Fitting a nanobody to a DUF1257 protein

How does a binder grip a surface that is both oily and polar? On this DUF1257 domain-containing protein from Richelia intracellularis, a helix bearing polar side chains lies beside a largely hydrophobic strand. Covering the oily groups sheds water, but any polar group buried along the way needs a new partner. All structures here, and all verdicts on binding, are computed rather than measured.

The target: MSHFSTLRTKITDSEILTSSLNDLGIPVLINEDVRGYNGQHVCADIVAVLEGEYDLGWSRNADGSFDLIADLWGVAKKHNQTELINSINQKYAVNKTLKEVKQRGLQDANIKLVLK

The starting nanobody: QVQLVESGGGSVQAGGSLRLSCAASGKTSKINLVGWFRQAPGKEREGVAALSVIFGTTYYADSVKGRFTVSLDNAKNTVYLQMNSLKPEDTALYYCAASRYYRGDVLSPESYDYWGQGTQVTVSA

Predicted starting complex, target first:
């Protein structure tokens, strides 16, 4: 797309991405259009609905990672796009770590129950 | 547009069970979040349970955890609330709600776009 950029990410979990966006106060749509310049749009798997006329989108690649898809010039009109994207990635990393710690805690508890 | 119609309310004694149903019609394929709310006389509407349609994750208010179960039958476009071990304080008008969006506070009425008219649940001591 002429105004849409595609950026590789290390995001792999769509539920964690969705909850991370919600933690930042950003509403999420699934399998919807990402708004771009002059009414242009592309479909993405996960859409962060931003204030203004532009959105962020993520679409899963064959390797299971997500690409970020957005008209970043348009997003920059109302947002500091670098700080926003960094905040999303940081929240995602924290939430993924918390899920992994919780899973390890449950695995340890289940092991103790089985050995009893 | 989406229309929601609740059913299954009624009167029951404390310790009893009820199963509420919410039939959804219209443009339901875009619904991502469904929820149950309740309003007792003189109180504000409060979230009871919610379900993420795509992820299957369920959420419950602390006051109903372990007693209530929310579920979805996609084939029938119907959301259920199984209410067990009912208490007099569960007496309220129960509403079904739905949203196109995932939002952070799934038990807040402000997270929902579509609402049913409600079904009365009365639990006597």
């Amino acid at each position: 797309m002429s105004h849409f950029s595609t950026l590789r990410t290390k995001i792999t979990d769509s539920e964690i991405l969705t909850s991370s966006l919600n933690d930042l106060g950003i509403p999420v749509l699934i399998n919807e259009d990402v708004r771009g310049y002059n009414g242009q749009h592309v479909c993405a798997d996960i859409v962060a609905v931003l204030e203004g006329e532009y959105d962020l989108g993520w679409s899963r690649n064959a390797d299971g990672s997500f690409d970020l898809i957005a008209d970043l010039w348009g997003v920059a009109k109302k947002h500091n796009q670098t700080e926003l994207i960094n905040s999303i990635n940081q929240k995602y990393a924290v939430n993924k770590t918390l899920k992994e710690v919780k899973q390890r805690g449950l695995q340890d508890a289940n092991i103790k129950l089985v050995l009893k | 547009q989406v229309q929601l119609v609740e059913s299954g309310g009624g009167s029951v004694q404390a310790g009893g069970s009820l199963r509420l149903s919410c039939a959804a019609s219209g443009k339901t394929s875009k619904i991502n979040l469904v929820g149950w709310f309740r309003q007792a006389p003189g109180k504000e509407r409060e979230g009871v349970a919610a379900l993420s349609v795509i992820f299957g994750t369920t959420y419950y208010a602390d006051s109903v955890k372990g007693r209530f179960t929310v579920s979805l039958d996609n084939a029938k476009n119907t959301v259920y609330l199984q209410m067990n071990s009912l208490k007099p304080e569960d007496t309220a008008l129960y509403y079904c709600a739905a949203s196109r969006y995932y939002r952070g506070d799934v038990l807040s009425p402000e997270s929902y776009d579509y609402w049913g008219q409600g079904t009365q649940v009365t639990v006597s001591a």

Numbering runs sequentially along each chain, without an antibody scheme. At the outset, the binder's CDR1 loop reaches the target's Ile30 and Glu32, CDR2 meets the helix at Ser14, Glu15 and Thr18, and CDR3 spans Thr18, Asn22 and Pro27 through Ile30. Each mutant is built on the current lead, initially this design, and compared with it.

Q: Which is predicted to bind more tightly, the F55L, Y102E mutant or the current lead?

A: The lead, by far. Its Phe55 (CDR2) rests on the target's helix, while Tyr102 (CDR3) packs against the target's Thr18 and Ile30 and makes backbone hydrogen bonds to Asn22 and Val28. The mutant has no reliable pose, and either lost ring could be responsible.

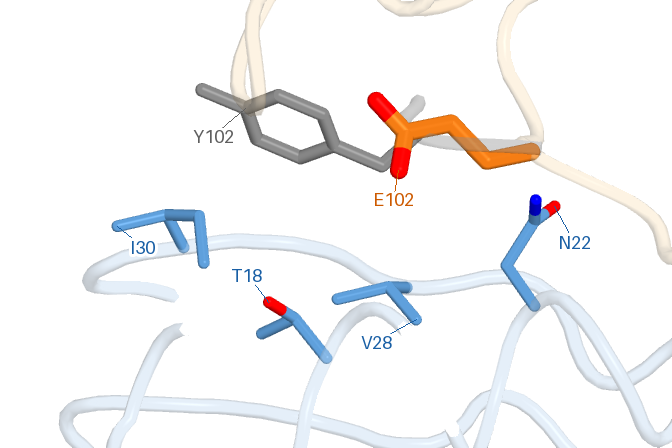
Y102E beside the target's Thr18, Asn22, Val28 and Ile30, with the old side chain gray, the new one orange and target residues blue. Throughout, dashed lines are the polar contacts of just the one model drawn; the text counts only contacts that most of the models share.

Q: How does Y101D stack up against the current lead?

A: Far behind in predicted binding. Tyr101 in CDR3 covers the target's Pro27 and Leu29. A short, charged aspartate is probably a poor cover for these oily residues, and no convincing pose emerges.

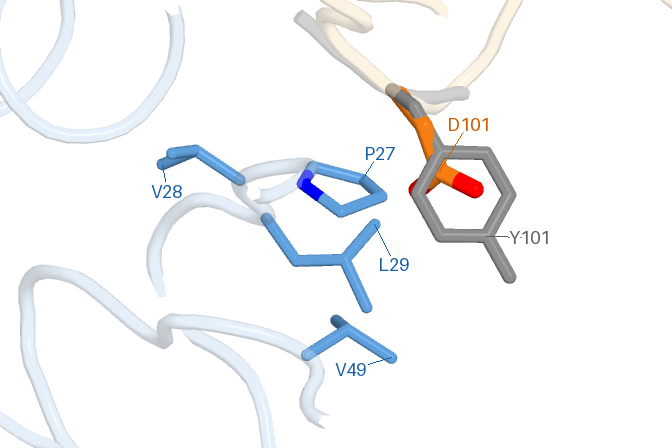
Y101D, overlaid on the earlier pose, near the target's Pro27, Leu29 and Val49.

Q: What does G104K do to binding?

A: The predicted effect is unfavourable. Gly104 in CDR3 only grazes the target's Asn22, whereas lysine packs against it. The added contact does not explain the setback; perhaps the loop needs glycine's flexibility.

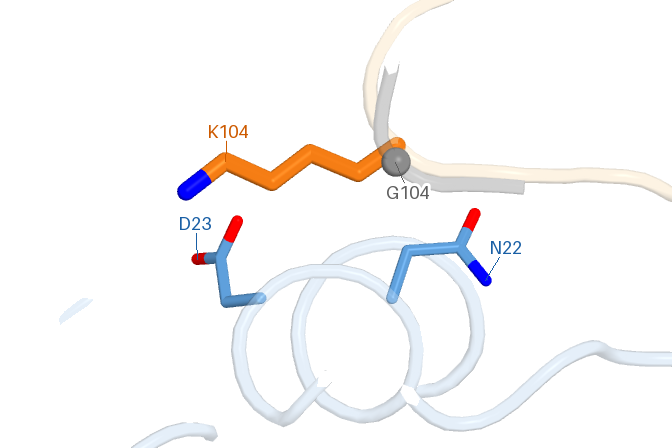
G104K beside the target's Asn22 and Asp23.

Q: What is the effect of F55L with Y102K?

A: Negative, and strongly so in the prediction. The rings that covered the target's helix and Ile30 are gone, with no dependable pose left. Neither charge at binder position 102 has worked, but both mutants share F55L, so the cause stays ambiguous.

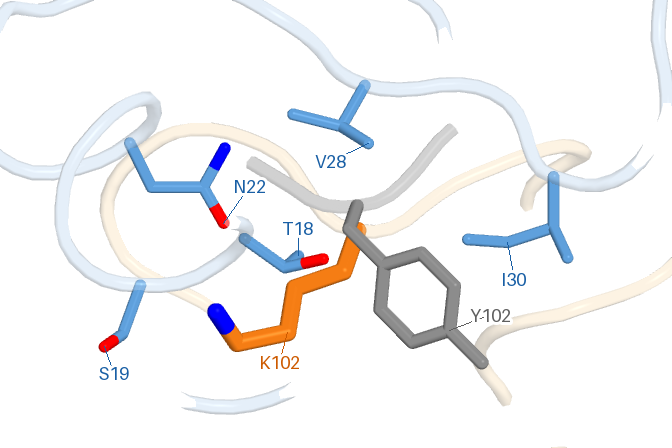
Y102K, overlaid on the earlier pose, near the target's Thr18, Asn22, Val28 and Ile30.

Q: Between T57Y and the current lead, which should bind more tightly?

A: The lead is predicted to, by a wide margin. Thr57 in CDR2 hydrogen-bonds to the target's Glu15. Tyrosine also makes that bond and adds packing, so the contacts offer no explanation. Its bulk may be hard to accommodate.

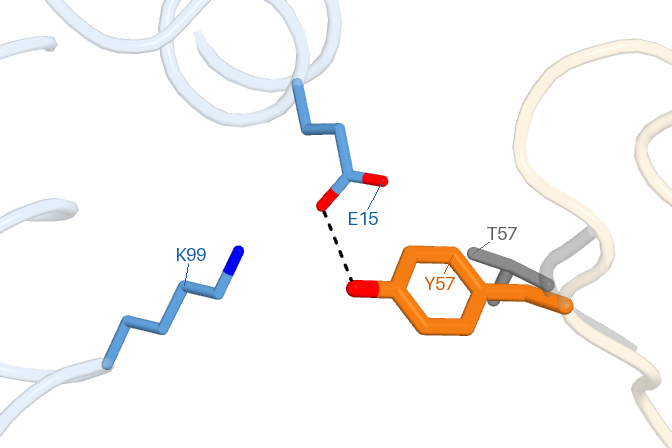
T57Y with the target's Glu15 and Lys99.

Q: Where does I54W stand against the current lead?

A: Ahead on predicted binding, and it becomes the lead. Ile54 in CDR2 makes no lasting contact, but tryptophan reaches the target's Ile30. Its broad ring plausibly buries more of that hydrophobic side chain.

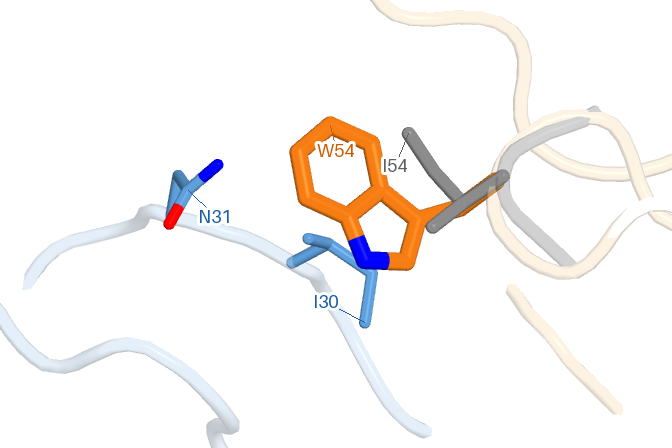
I54W near the target's Ile30 and Asn31.

Q: How would you characterise N32V together with Y101Q?

A: Unfavourable: predicted binding suffers. In CDR1, Val32 packs on the target's Ile30, which Asn32 only brushes. Gln101, however, keeps just Leu29 of the tyrosine's target partners, Pro27, Leu29 and Val49, and the binder's Arg100 also leaves Leu29. Lost hydrophobic cover may outweigh the gain, though the substitutions are not separated.

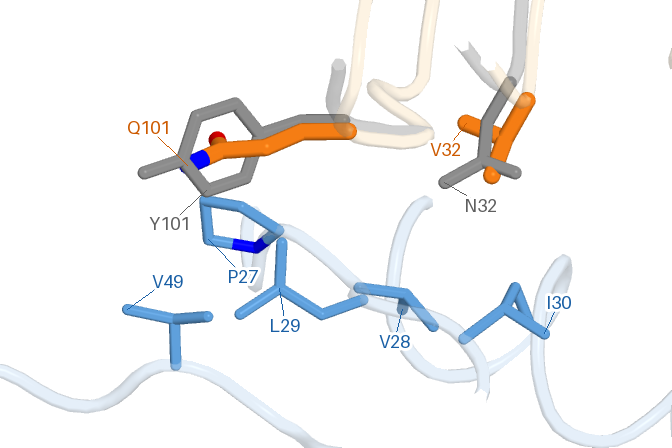
Y101Q and N32V along the target's Pro27, Leu29, Ile30 and Val49.

Q: What is the effect of T57S plus D113E?

A: Positive, by prediction, and both carry forward. Ser57 keeps the hydrogen bond to the target's Glu15, while CDR3 position 113 makes no steady contact before or after. Elsewhere, the binder's Arg103 gains the target's Pro27 as Arg100 releases Leu29. The loop may have resettled, but neither substitution can be credited alone.

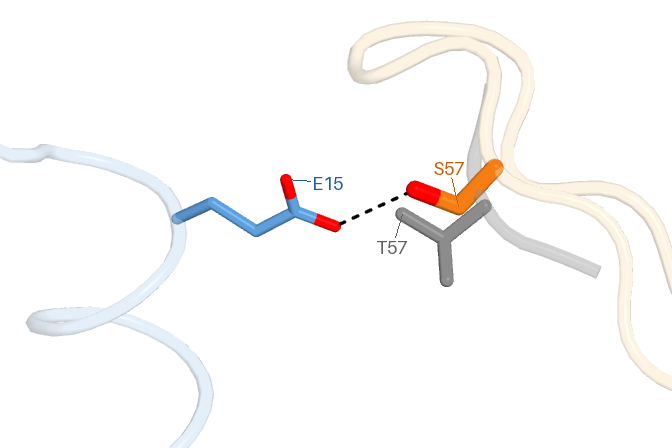
T57S beside the target's Glu15.

Q: Which binds more tightly, the current lead or that same design with G104K?

A: The prediction heavily favors the lead. Gly104 now makes a backbone hydrogen bond to the target's Asn22. Lysine keeps it, packs on Asn22 and Asp23, and forms a salt bridge with the latter. The binder's Trp54 gains the target's Ser14 and Ile46, but Phe55 loses Ile30 and Arg103 loses Pro27. An attractive local contact seems to come with a costly shift across the interface.

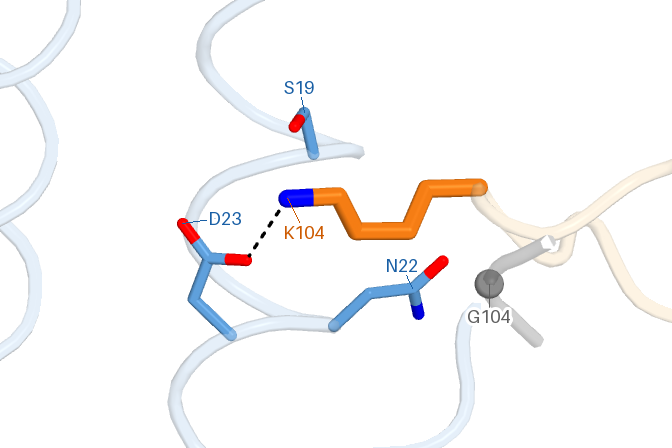
G104K near the target's Ser19, Asn22 and Asp23, with the old binder overlaid on the new pose.

Q: How does R103S measure up to the current lead?

A: It falls far behind in predicted binding, with no trustworthy pose. Arg103 in CDR3 lies against the target's Pro27. Arginine's long side chain offers packing surface as well as charge, and serine is presumably too short to substitute.

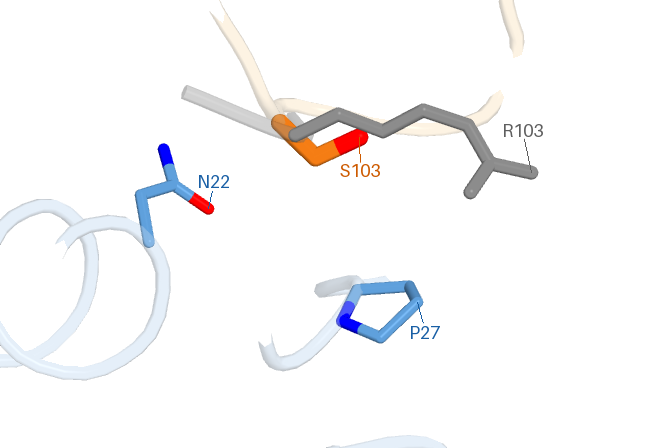
R103S near the target's Asn22 and Pro27.

Q: How does G104D affect binding?

A: Very unfavourably, according to the prediction. Glycine's backbone bonds to the target's Asn22, while the aspartate mutant cannot be placed with confidence. Repulsion from the target's Asp23 might contribute, but lysine also fares poorly, suggesting that the side chain itself is the trouble.

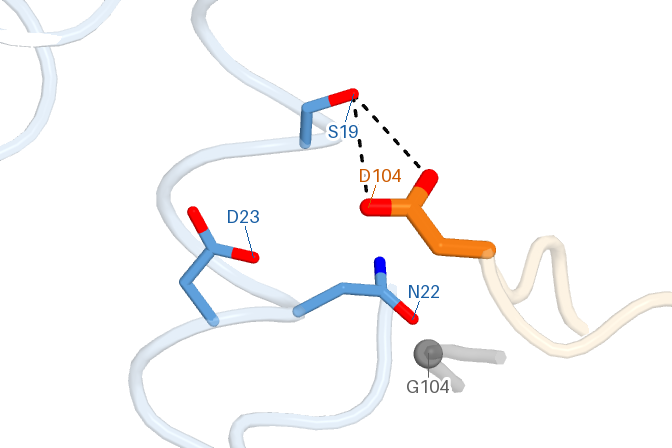
G104D near the target's Ser19, Asn22 and Asp23.

Q: What comes of combining N32R and Y102P?

A: The predicted effect is negative, severely so, and the pose is uncertain. Arginine brings bulk and charge where the binder's Asn32 meets the target's Ile30. Proline removes both Tyr102's ring and its backbone NH, potentially disrupting the pairing with the target's Val28. Either could be to blame.

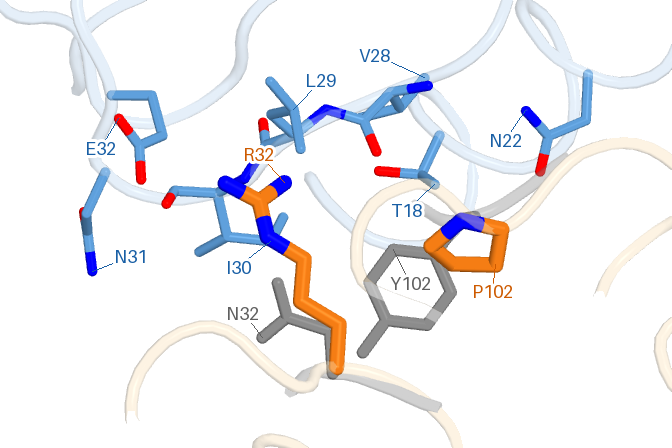
Y102P and N32R, overlaid on the earlier pose, near the target's Thr18, Asn22, Val28 and Ile30.

Q: Compare Y101E with the current lead: which binds more tightly?

A: The lead is expected to. Glutamate holds on to the target's Leu29 but loses Pro27. Together with the aspartate and glutamine mutants, this suggests that the patch prefers a broad ring to a narrower polar side chain.

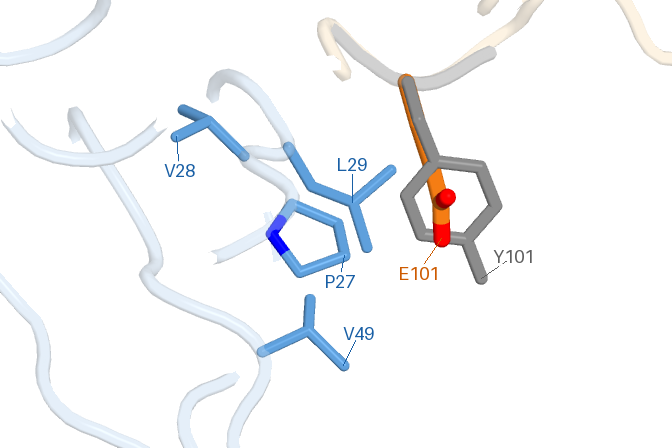
Y101E near the target's Pro27, Leu29 and Val49.

Q: How does V106Y stack up against the current lead?

A: Ahead in modelled binding, so it takes over as lead. Val106 in CDR3 has no consistent target contact. Tyrosine both packs against and hydrogen-bonds to the target's Asn22, a combination that seems well suited to a polar helix face.

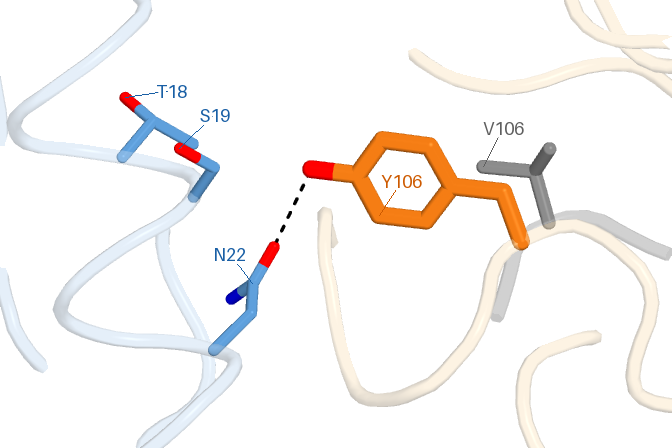
V106Y beside the target's Thr18, Ser19 and Asn22.

Q: How would you describe the effect of F55Y?

A: Neutral: predicted binding is about the same, and Phe55 stays. Tyrosine preserves the packing on the target's Ser14, Glu15, Thr18 and Ile30, adding hydrogen bonds to Thr18 and the Ser14 backbone. These may merely repay the cost of taking its hydroxyl out of water.

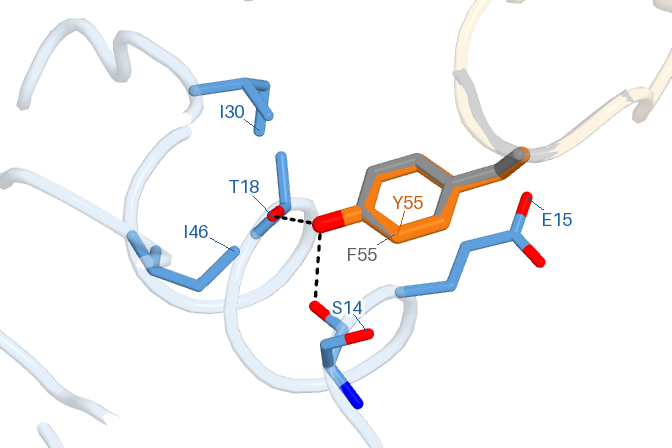
F55Y among the target's Ser14, Glu15, Thr18 and Ile30.

Q: And the effect of N32L?

A: Negative, as predicted binding drops. Leucine extends the binder's contact here from the target's Ile30 to Leu29, but Tyr106 stops packing on the target's Asn22. The extra hydrophobic contact may disturb the fit elsewhere.

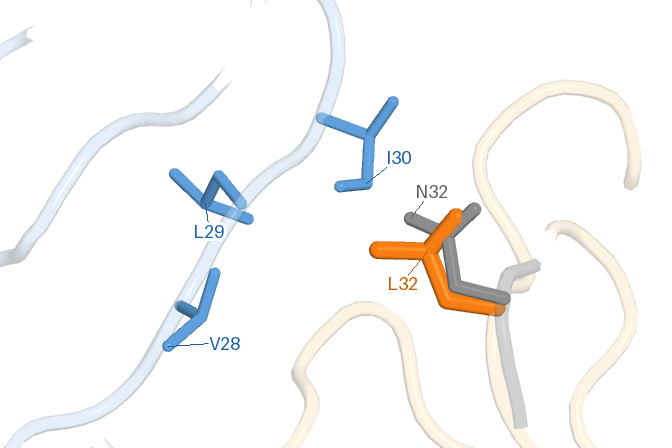
N32L beside the target's Val28, Leu29 and Ile30.

The best design overall carries I54W, T57S, V106Y and D113E. It has a confidently modelled interface and is predicted to bind far better than the start.

Its sequence: QVQLVESGGGSVQAGGSLRLSCAASGKTSKINLVGWFRQAPGKEREGVAALSVWFGSTYYADSVKGRFTVSLDNAKNTVYLQMNSLKPEDTALYYCAASRYYRGDYLSPESYEYWGQGTQVTVSA

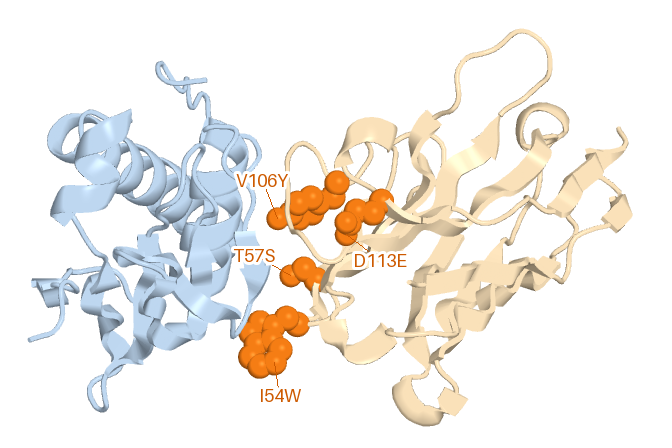
The final complex, with the target pale blue, the binder pale orange and the side chains that differ from the start as orange spheres.

The predictions favor aromatic cover for this target. That means binder Trp54 on the target's Ile30, phenylalanine or tyrosine at 55 against the helix, Tyr101 over Pro27 and Leu29, and Tyr106 on Asn22. Tyr102 packs between Thr18 and Ile30 with its backbone bonded to Asn22 and Val28, and looks worth keeping, though it was never changed alone.

Around those rings, the predictions favor a small hydroxyl side chain at binder position 57 for the target's Glu15, the long Arg103 against Pro27, and glycine at 104. Asn32 is best left beside the target's Ile30, and Lys30, never varied, supplies a salt bridge to Glu32. Avoid acids at binder position 101, bulk at 57, a short side chain at 103 and either charge at 104, and be wary of any new contact that displaces existing packing.